User: The target is a DUF469 domain-containing protein from Piscirickettsiaceae.

Target sequence: MSIEQTTQRNRRLRKKLFVGEFTVHVFEVTLQLKEMSLESFEQFVDEFIDVIEENHLILGGSGDGTRQFRGIVASEKRYASATEEDRKTIEAWLKKQPQCDEATVGELVDMNDVF

Starting binder: RRYYRYRGPIPLPEGEILLIFVRVREGQSPEFIEEFLDPLEDMVIAQVEELFKDEEEKEKYKEKVRKIYKEMKEEIIEEIEEENQ

The two are predicted to dock like this:
Amino acid sequence: MSIEQTTQRNRRLRKKLFVGEFTVHVFEVTLQLKEMSLESFEQFVDEFIDVIEENHLILGGSGDGTRQFRGIVASEKRYASATEEDRKTIEAWLKKQPQCDEATVGELVDMNDVF
Amino acid sequence: RRYYRYRGPIPLPEGEILLIFVRVREGQSPEFIEEFLDPLEDMVIAQVEELFKDEEEKEKYKEKVRKIYKEMKEEIIEEIEEENQ
Repeated sequence: MSIEQTTQRNRRLRKKLFVGEFTVHVFEVTLQLKEMSLESFEQFVDEFIDVIEENHLILGGSGDGTRQFRGIVASEKRYASATEEDRKTIEAWLKKQPQCDEATVGELVDMNDVF
Repeated sequence: RRYYRYRGPIPLPEGEILLIFVRVREGQSPEFIEEFLDPLEDMVIAQVEELFKDEEEKEKYKEKVRKIYKEMKEEIIEEIEEENQ
């Protein structure tokens, strides 16, 4: 087996595991929200998702009924990382929302290392 | 085009609710979906541990969350595979 064939198999594995040159960086968001109806909360989430998608990002998250919302934001592009500019854009938008008592946008981290 | 999943409202003991959602774009691989949803599941598991004092209730809701994330992963991956046919 040639060195080139071994390197290609190792590259395919790195790609599958999102490591090495295929490392993907993401960031966490944590919001403390004002008490609101379920309908208002769903509307806020829809607005947040719209902003996320306008910035070519994707979002997953959850709220726990204690008014805390937590989420992870990633680039929508395959094998691309979220950027510092993305963090600042999302943070600025969140801090303008009257529904948010607090908004914390985490540092960029390797997706494999989020938790 | 977009893979959206929403679970909730899931009622919690003190009149609180739990909502779970994920939205990703087409073009993402099954491997990415698994890697992206895993930390989300861990995050929600941690939230459940913070909400409950009773160990039996904690485990009940943690199992519910694990099932929800398993189902969402399977549904999204199945849709990705069907679109690629």

Reply: Every structure and outcome here is computed; none is measured.

User: For the first round, does F36W improve, impair or maintain binding?

Reply: It likely impairs it severely. Phe36, on the binder's first helix, rests against the target's Ile58, Leu59, Gly60, Ile72, Ala74 and Met111. With tryptophan, the binder cannot be placed reliably, suggesting that the double ring is too bulky for this hydrophobic patch.

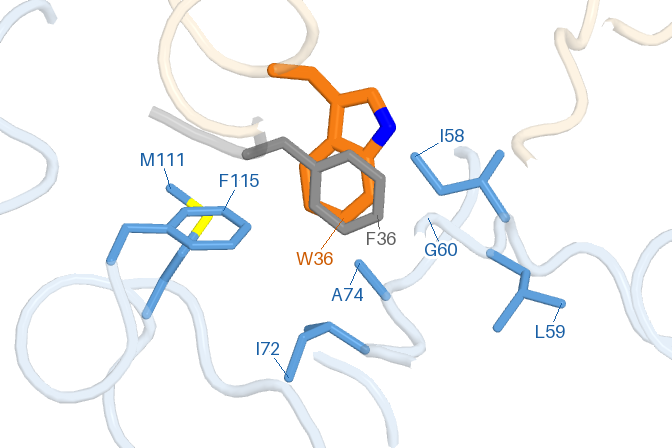
F36W near target Ile58, Ile72 and Met111, with the old side chain gray, the new one orange and target residues blue. Throughout, dashed lines are the polar contacts of just the one model drawn; only those that persist from model to model count as bonds in the text.

User: Would E50Q/L51V be a gain or a loss?

Reply: A large predicted loss, with no dependable binding arrangement. The binder's helical Glu50 and Leu51 only graze the target's Gln68 and Asp64, respectively, so contacts explain little. Valine suits helices less than leucine and may disturb the fold.

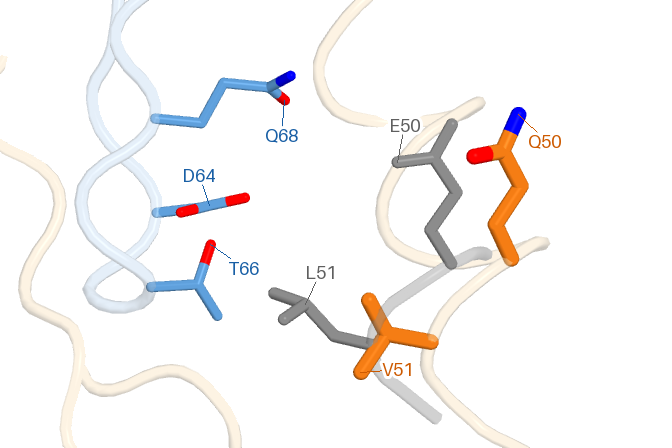
E50Q/L51V laid onto the earlier pose, near target Asp64, Thr66 and Gln68.

User: What is your verdict on Q47F: help, hindrance or neither?

Reply: A major hindrance, as modelled. The binder's helical Gln47 hydrogen-bonds to the target's Ser62 and leans on Arg70. Phenylalanine cannot make that bond and may crowd this polar spot; no convincing complex emerges.

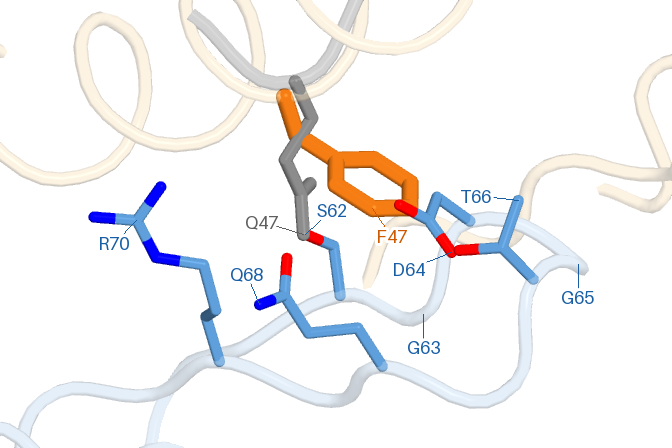
Q47F laid onto the earlier pose, near target Ser62, Gln68 and Arg70.

User: Should I worry about F36Y?

Reply: No, predicted binding is about unchanged. Tyrosine keeps most of phenylalanine's contacts and hydrogen-bonds to the backbone of target Gly60 and Ile72. Lost contacts with target Leu38 and a lost backbone bond to Gly63 may offset that. Phe36 stays.

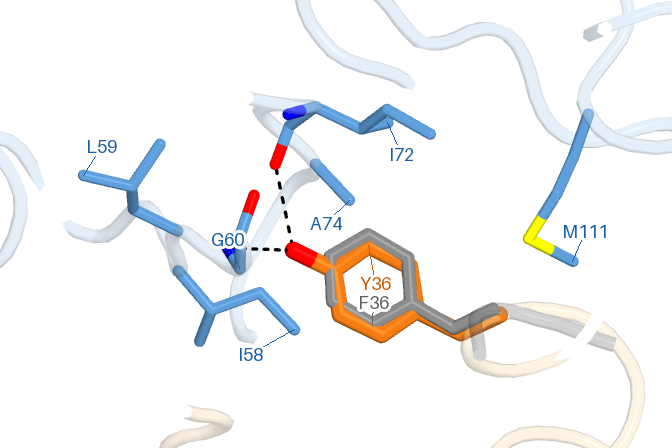
F36Y among target Ile58, Gly60, Ile72 and Met111.

User: Rate L19F/Q47T as positive, negative or null for affinity.

Reply: Negative, most likely. Leu19, on the binder's second strand, meets the target's Leu38 and Phe41 and shares a backbone hydrogen bond with Gly63; phenylalanine makes only glancing contact. The shorter binder Thr47 loses the bond to target Ser62 and hardly reaches Arg70. Either change could be responsible.

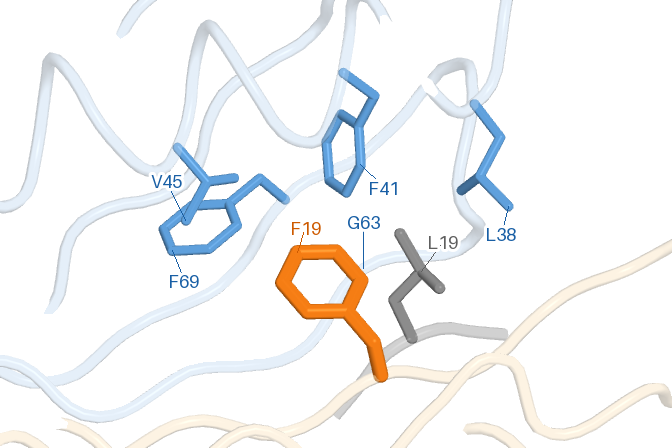
L19F near target Leu38, Phe41 and Gly63.

User: Estimate the effect of L40F/D42L.

Reply: It likely impairs binding badly, leaving the binder's placement uncertain. On the binder's helix, Leu40 lies against target Gly60 and Ile72, and Asp42 against Phe115. A rigid ring may not fit at 40, but the mutations are not separated.

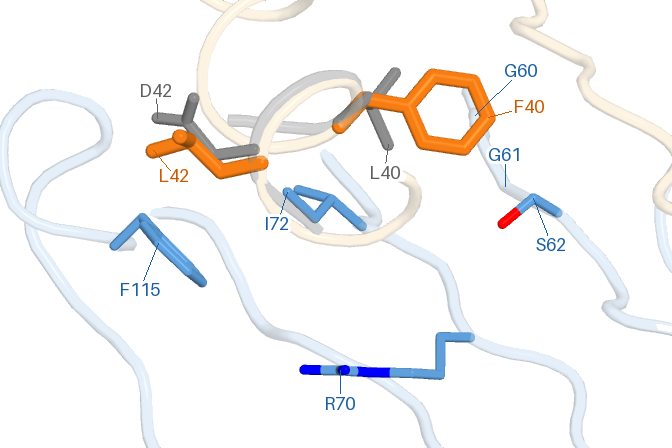
L40F/D42L laid onto the earlier pose, near target Gly60, Ile72 and Phe115.

User: Is I17W/M43E a gain or a loss?

Reply: A large predicted loss, with no reliable complex. The binder's strand residue Ile17 only skims target Leu38 and the Asp64 loop, while its helical Met43 lies across target Glu28, Arg70, Gly71 and Ile72. Glutamate could be repelled by Glu28, or tryptophan could be too large.

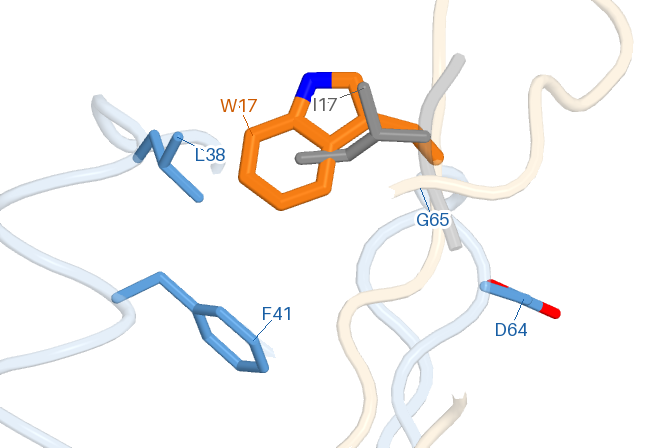
I17W laid onto the earlier pose, near target Leu38, Phe41 and Asp64.

User: Does E16L/L40F help or hinder?

Reply: It is expected to hinder greatly, again without a settled complex. The binder's strand residue Glu16 only brushes target Asp64 and Thr66. Both variants containing L40F fare badly, which suggests crowding over target Gly60, though that mutation never appears alone.

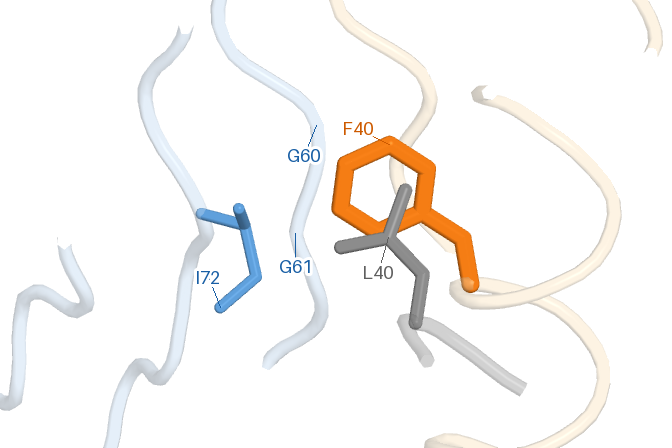
L40F near target Gly60, Gly61 and Ile72.

User: Is F21M cause for concern?

Reply: Yes, binding is predicted to worsen. Phe21, on the binder's second strand, contacts the target's Val45, Ile49, Leu59, Gly60, Gly61 and Phe69, and pairs its backbone with Gly61. Methionine merely grazes Ile49 and Leu59. A broad ring apparently fills this hydrophobic site better than a flexible chain.

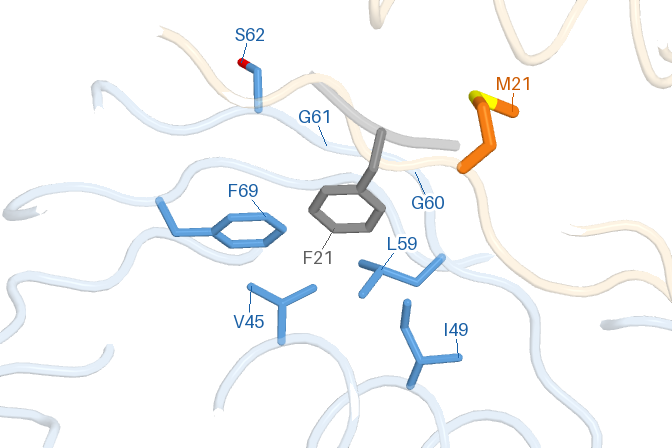
F21M near target Val45, Ile49, Leu59 and Phe69.

User: How does R25K/P39L rate for affinity?

Reply: Positive, most likely, and it becomes the best design so far. Lysine keeps the salt bridge from the binder's strand to target Glu76. Binder Leu39 retains proline's contacts with target Ile72 and Val114 and adds Phe115. Removing proline may also steady the helix, though neither mutation is isolated.

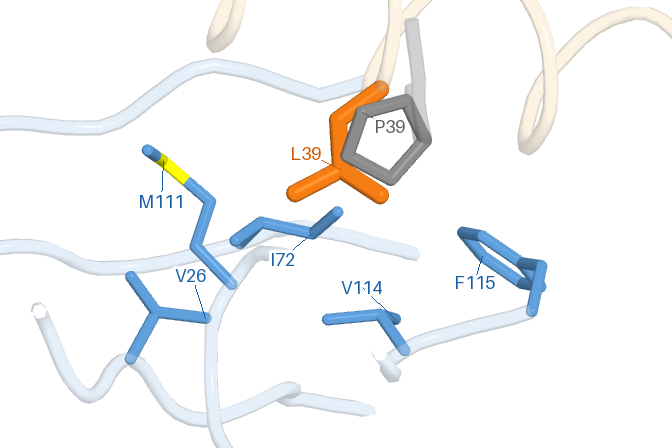
P39L near target Ile72, Val114 and Phe115.

User: Building on that, estimate the effect of P9M.

Reply: It likely improves binding and is carried forward. Methionine, on the binder's first strand, touches target Leu38 as proline does. Nearby, binder Arg7 gains a salt bridge to target Asp46 and Tyr3 meets target Glu53, while binder Arg2 and Tyr6 lose their bonds to target Glu53 and Glu42. Removing proline may let the strand settle differently.

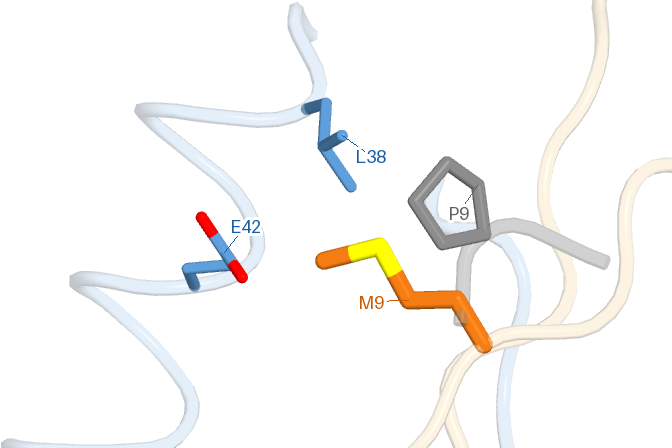
P9M near target Leu38 and Glu42.

User: Would L12Y/M43R be a gain or a loss?

Reply: A large predicted loss. Binder position 12, on the first strand, scarcely reaches target Asp64 either way. Binder Arg43 forms a salt bridge with target Glu28 but gives up methionine's contacts with Gly61, Arg70, Gly71 and Ile72. The charge pair probably cannot repay that lost packing, although L12Y may contribute.

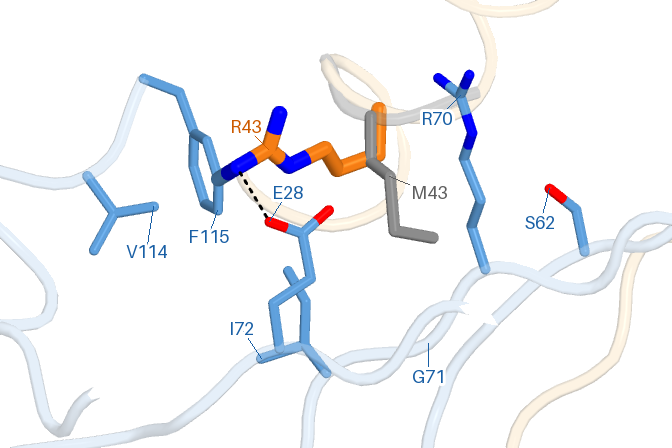
M43R near target Glu28, Arg70, Ile72 and Phe115.

User: Your verdict on R5K/S29T?

Reply: A predicted help, and the new best design so far. Position 5, on the binder's first strand, has no lasting target contact either way. In the binder's loop, Thr29 rests against target Arg78, which serine only brushes. Its extra methyl group may matter, but the credit cannot be divided.

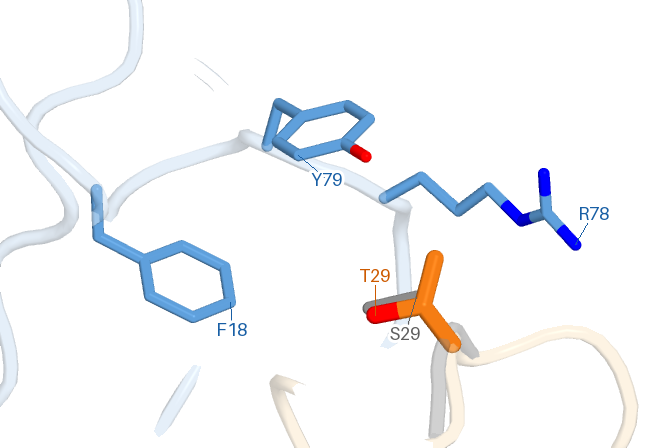
S29T near target Phe18, Arg78 and Tyr79.

User: Should I worry about F21K/M43I?

Reply: Yes, binding is expected to weaken. Binder Lys21 keeps the backbone bond to target Gly61 but trades the ring's hydrophobic contacts for salt bridges to Glu42 and Asp46, and binder Arg7 loses its bridge to Asp46. Binder Ile43 keeps target Arg70, Ile72 and Phe115 but loses Gly61 and Gly71. Vacating the ring's site seems the likelier cost.

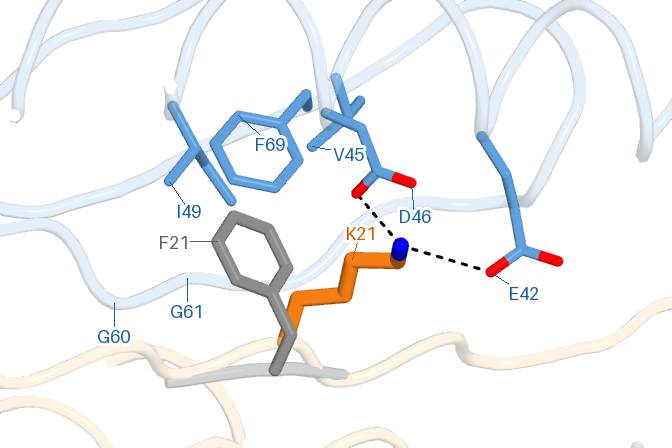
F21K near target Glu42, Val45, Asp46 and Phe69.

User: Rate F21K/Q47M.

Reply: Negative for affinity, most likely. Binder Lys21 touches target Ile49 and again takes Asp46 from binder Arg7, leaving most of the hydrophobic site uncovered. Binder Met47 contacts target Ser62 and Arg70 without glutamine's hydrogen bond.

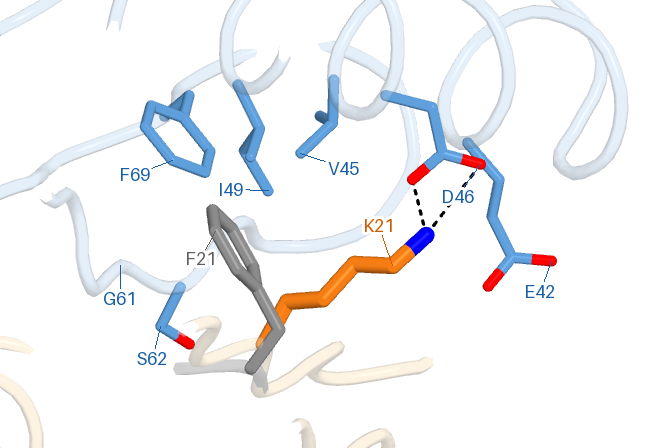
F21K near target Asp46, Ile49 and Phe69.

User: Does M43I/Q47M improve, impair or maintain binding?

Reply: It likely maintains it, and is not adopted. Binder Ile43 still covers target Arg70, Ile72 and Phe115, and binder Met47 still lies against target Ser62 and Arg70. Their tolerance together points to F21K as the cause of the previous two losses, and suggests that Gln47's hydrogen bond is dispensable.

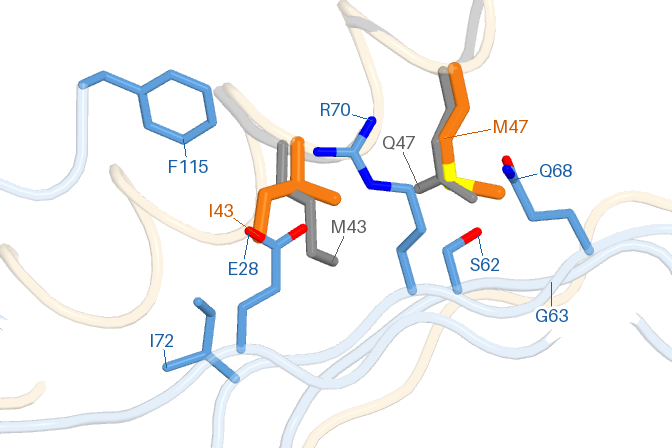
M43I/Q47M near target Ser62, Arg70, Ile72 and Phe115.

User: Is R7H/D42G a gain or a loss?

Reply: A predicted loss. The binder's Arg7 forms salt bridges with target Glu42 and Asp46, whereas histidine, shorter and mostly neutral, makes no lasting contact. Binder position 42 only grazes target Phe115 either way, but glycine could loosen the helix.

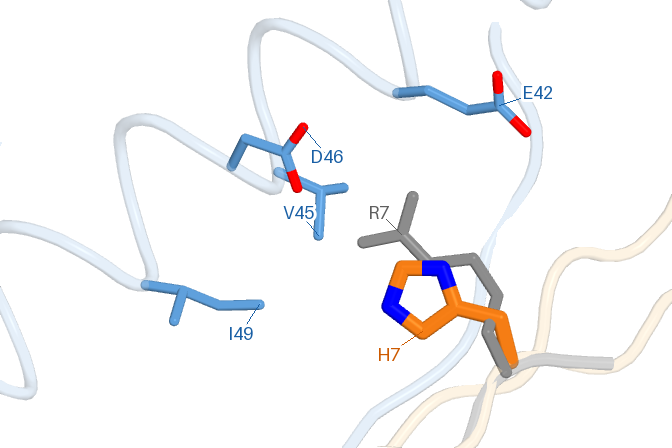
R7H near target Glu42 and Asp46.

User: Is L40T/M43I a help or a hindrance?

Reply: A hindrance, as modelled. Binder Thr40 still touches target Gly60 and Ile72, and binder Ile43 again loses target Gly61 and Gly71. Since M43I is tolerated alongside Q47M, the smaller, more polar threonine is the likelier cause, perhaps covering this surface less well than leucine.

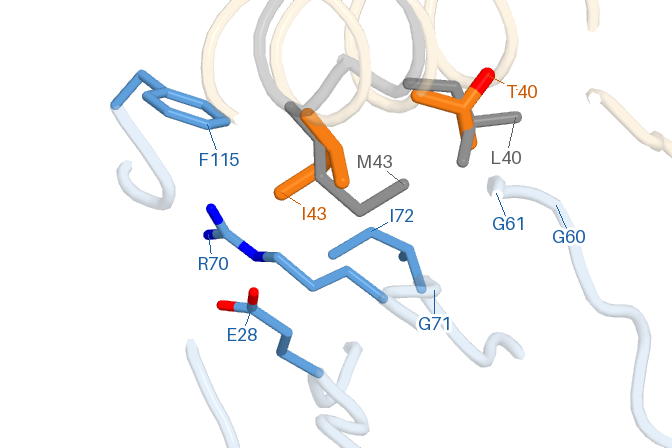
L40T/M43I near target Gly60, Arg70 and Ile72.

User: Is G27A cause for concern?

Reply: Yes, predicted binding worsens. The binder's loop keeps its backbone hydrogen bond to target Arg78, so local contacts do not explain it. Farther away, binder Met9 loses target Leu38, and binder Gln47 its bond to target Ser62. The loop may need a backbone shape that favors glycine.

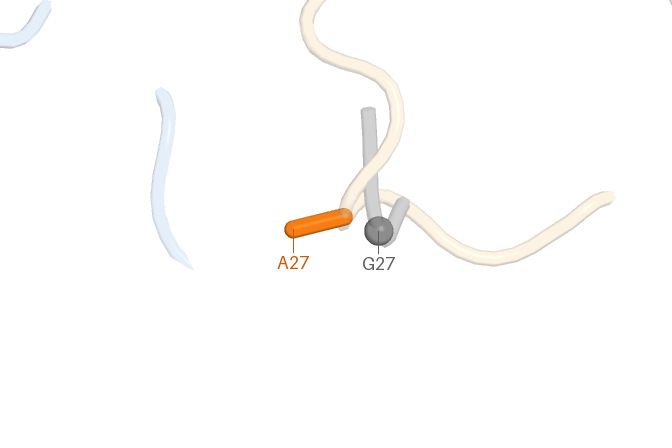
G27A, with no target residue near enough to be drawn.

User: Which design is best overall, and what does this target want?

Reply: The best carries R5K/P9M/R25K/S29T/P39L. It is predicted to bind far better than the start, with a confidently modelled interface.

Final binder: RRYYKYRGMIPLPEGEILLIFVRVKEGQTPEFIEEFLDLLEDMVIAQVEELFKDEEEKEKYKEKVRKIYKEMKEEIIEEIEEENQ

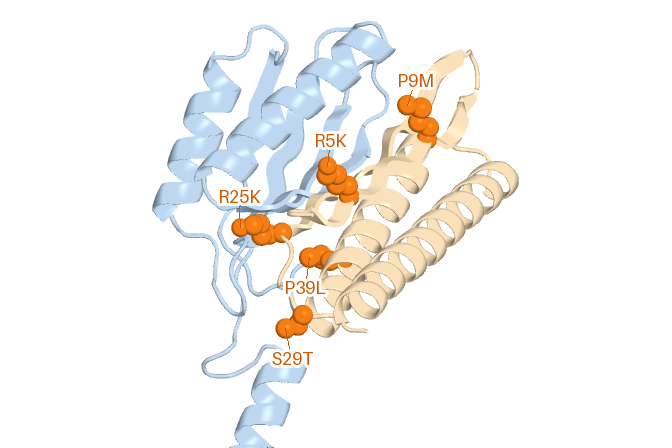
The final complex, with the target pale blue, the binder pale orange and the changed side chains as orange spheres.

The predictions favor a binder strand whose Leu19, Phe21 and Arg23 pair their backbones with the target's Gly63, Gly61 and Leu59. Position 21 does best with an aromatic ring against target Val45, Ile49 and Phe69.

Along the binder's helix, they favor hydrophobic side chains of fitting size: Phe32 and Phe36 over target Ile58, with tyrosine tolerated at 36, and Leu39, Leu40 and Met43 around target Ile72. Glutamine suits position 47, and Ile43 with Met47 is an acceptable alternative.

At the edges, the favored design sets Arg7 against target Glu42 and Asp46, Arg23 against target Glu53, and Lys25 beside target Glu76. It has methionine in place of proline at 9, and Gly27 and Thr29 beside target Arg78.

The predictions disfavor tryptophan at binder position 36, phenylalanine at 47, methionine at 21 and alanine at 27. Paired mutations also suggest avoiding phenylalanine or threonine at 40 and charges at 21 or 43, where new salt bridges do not appear to repay lost hydrophobic packing.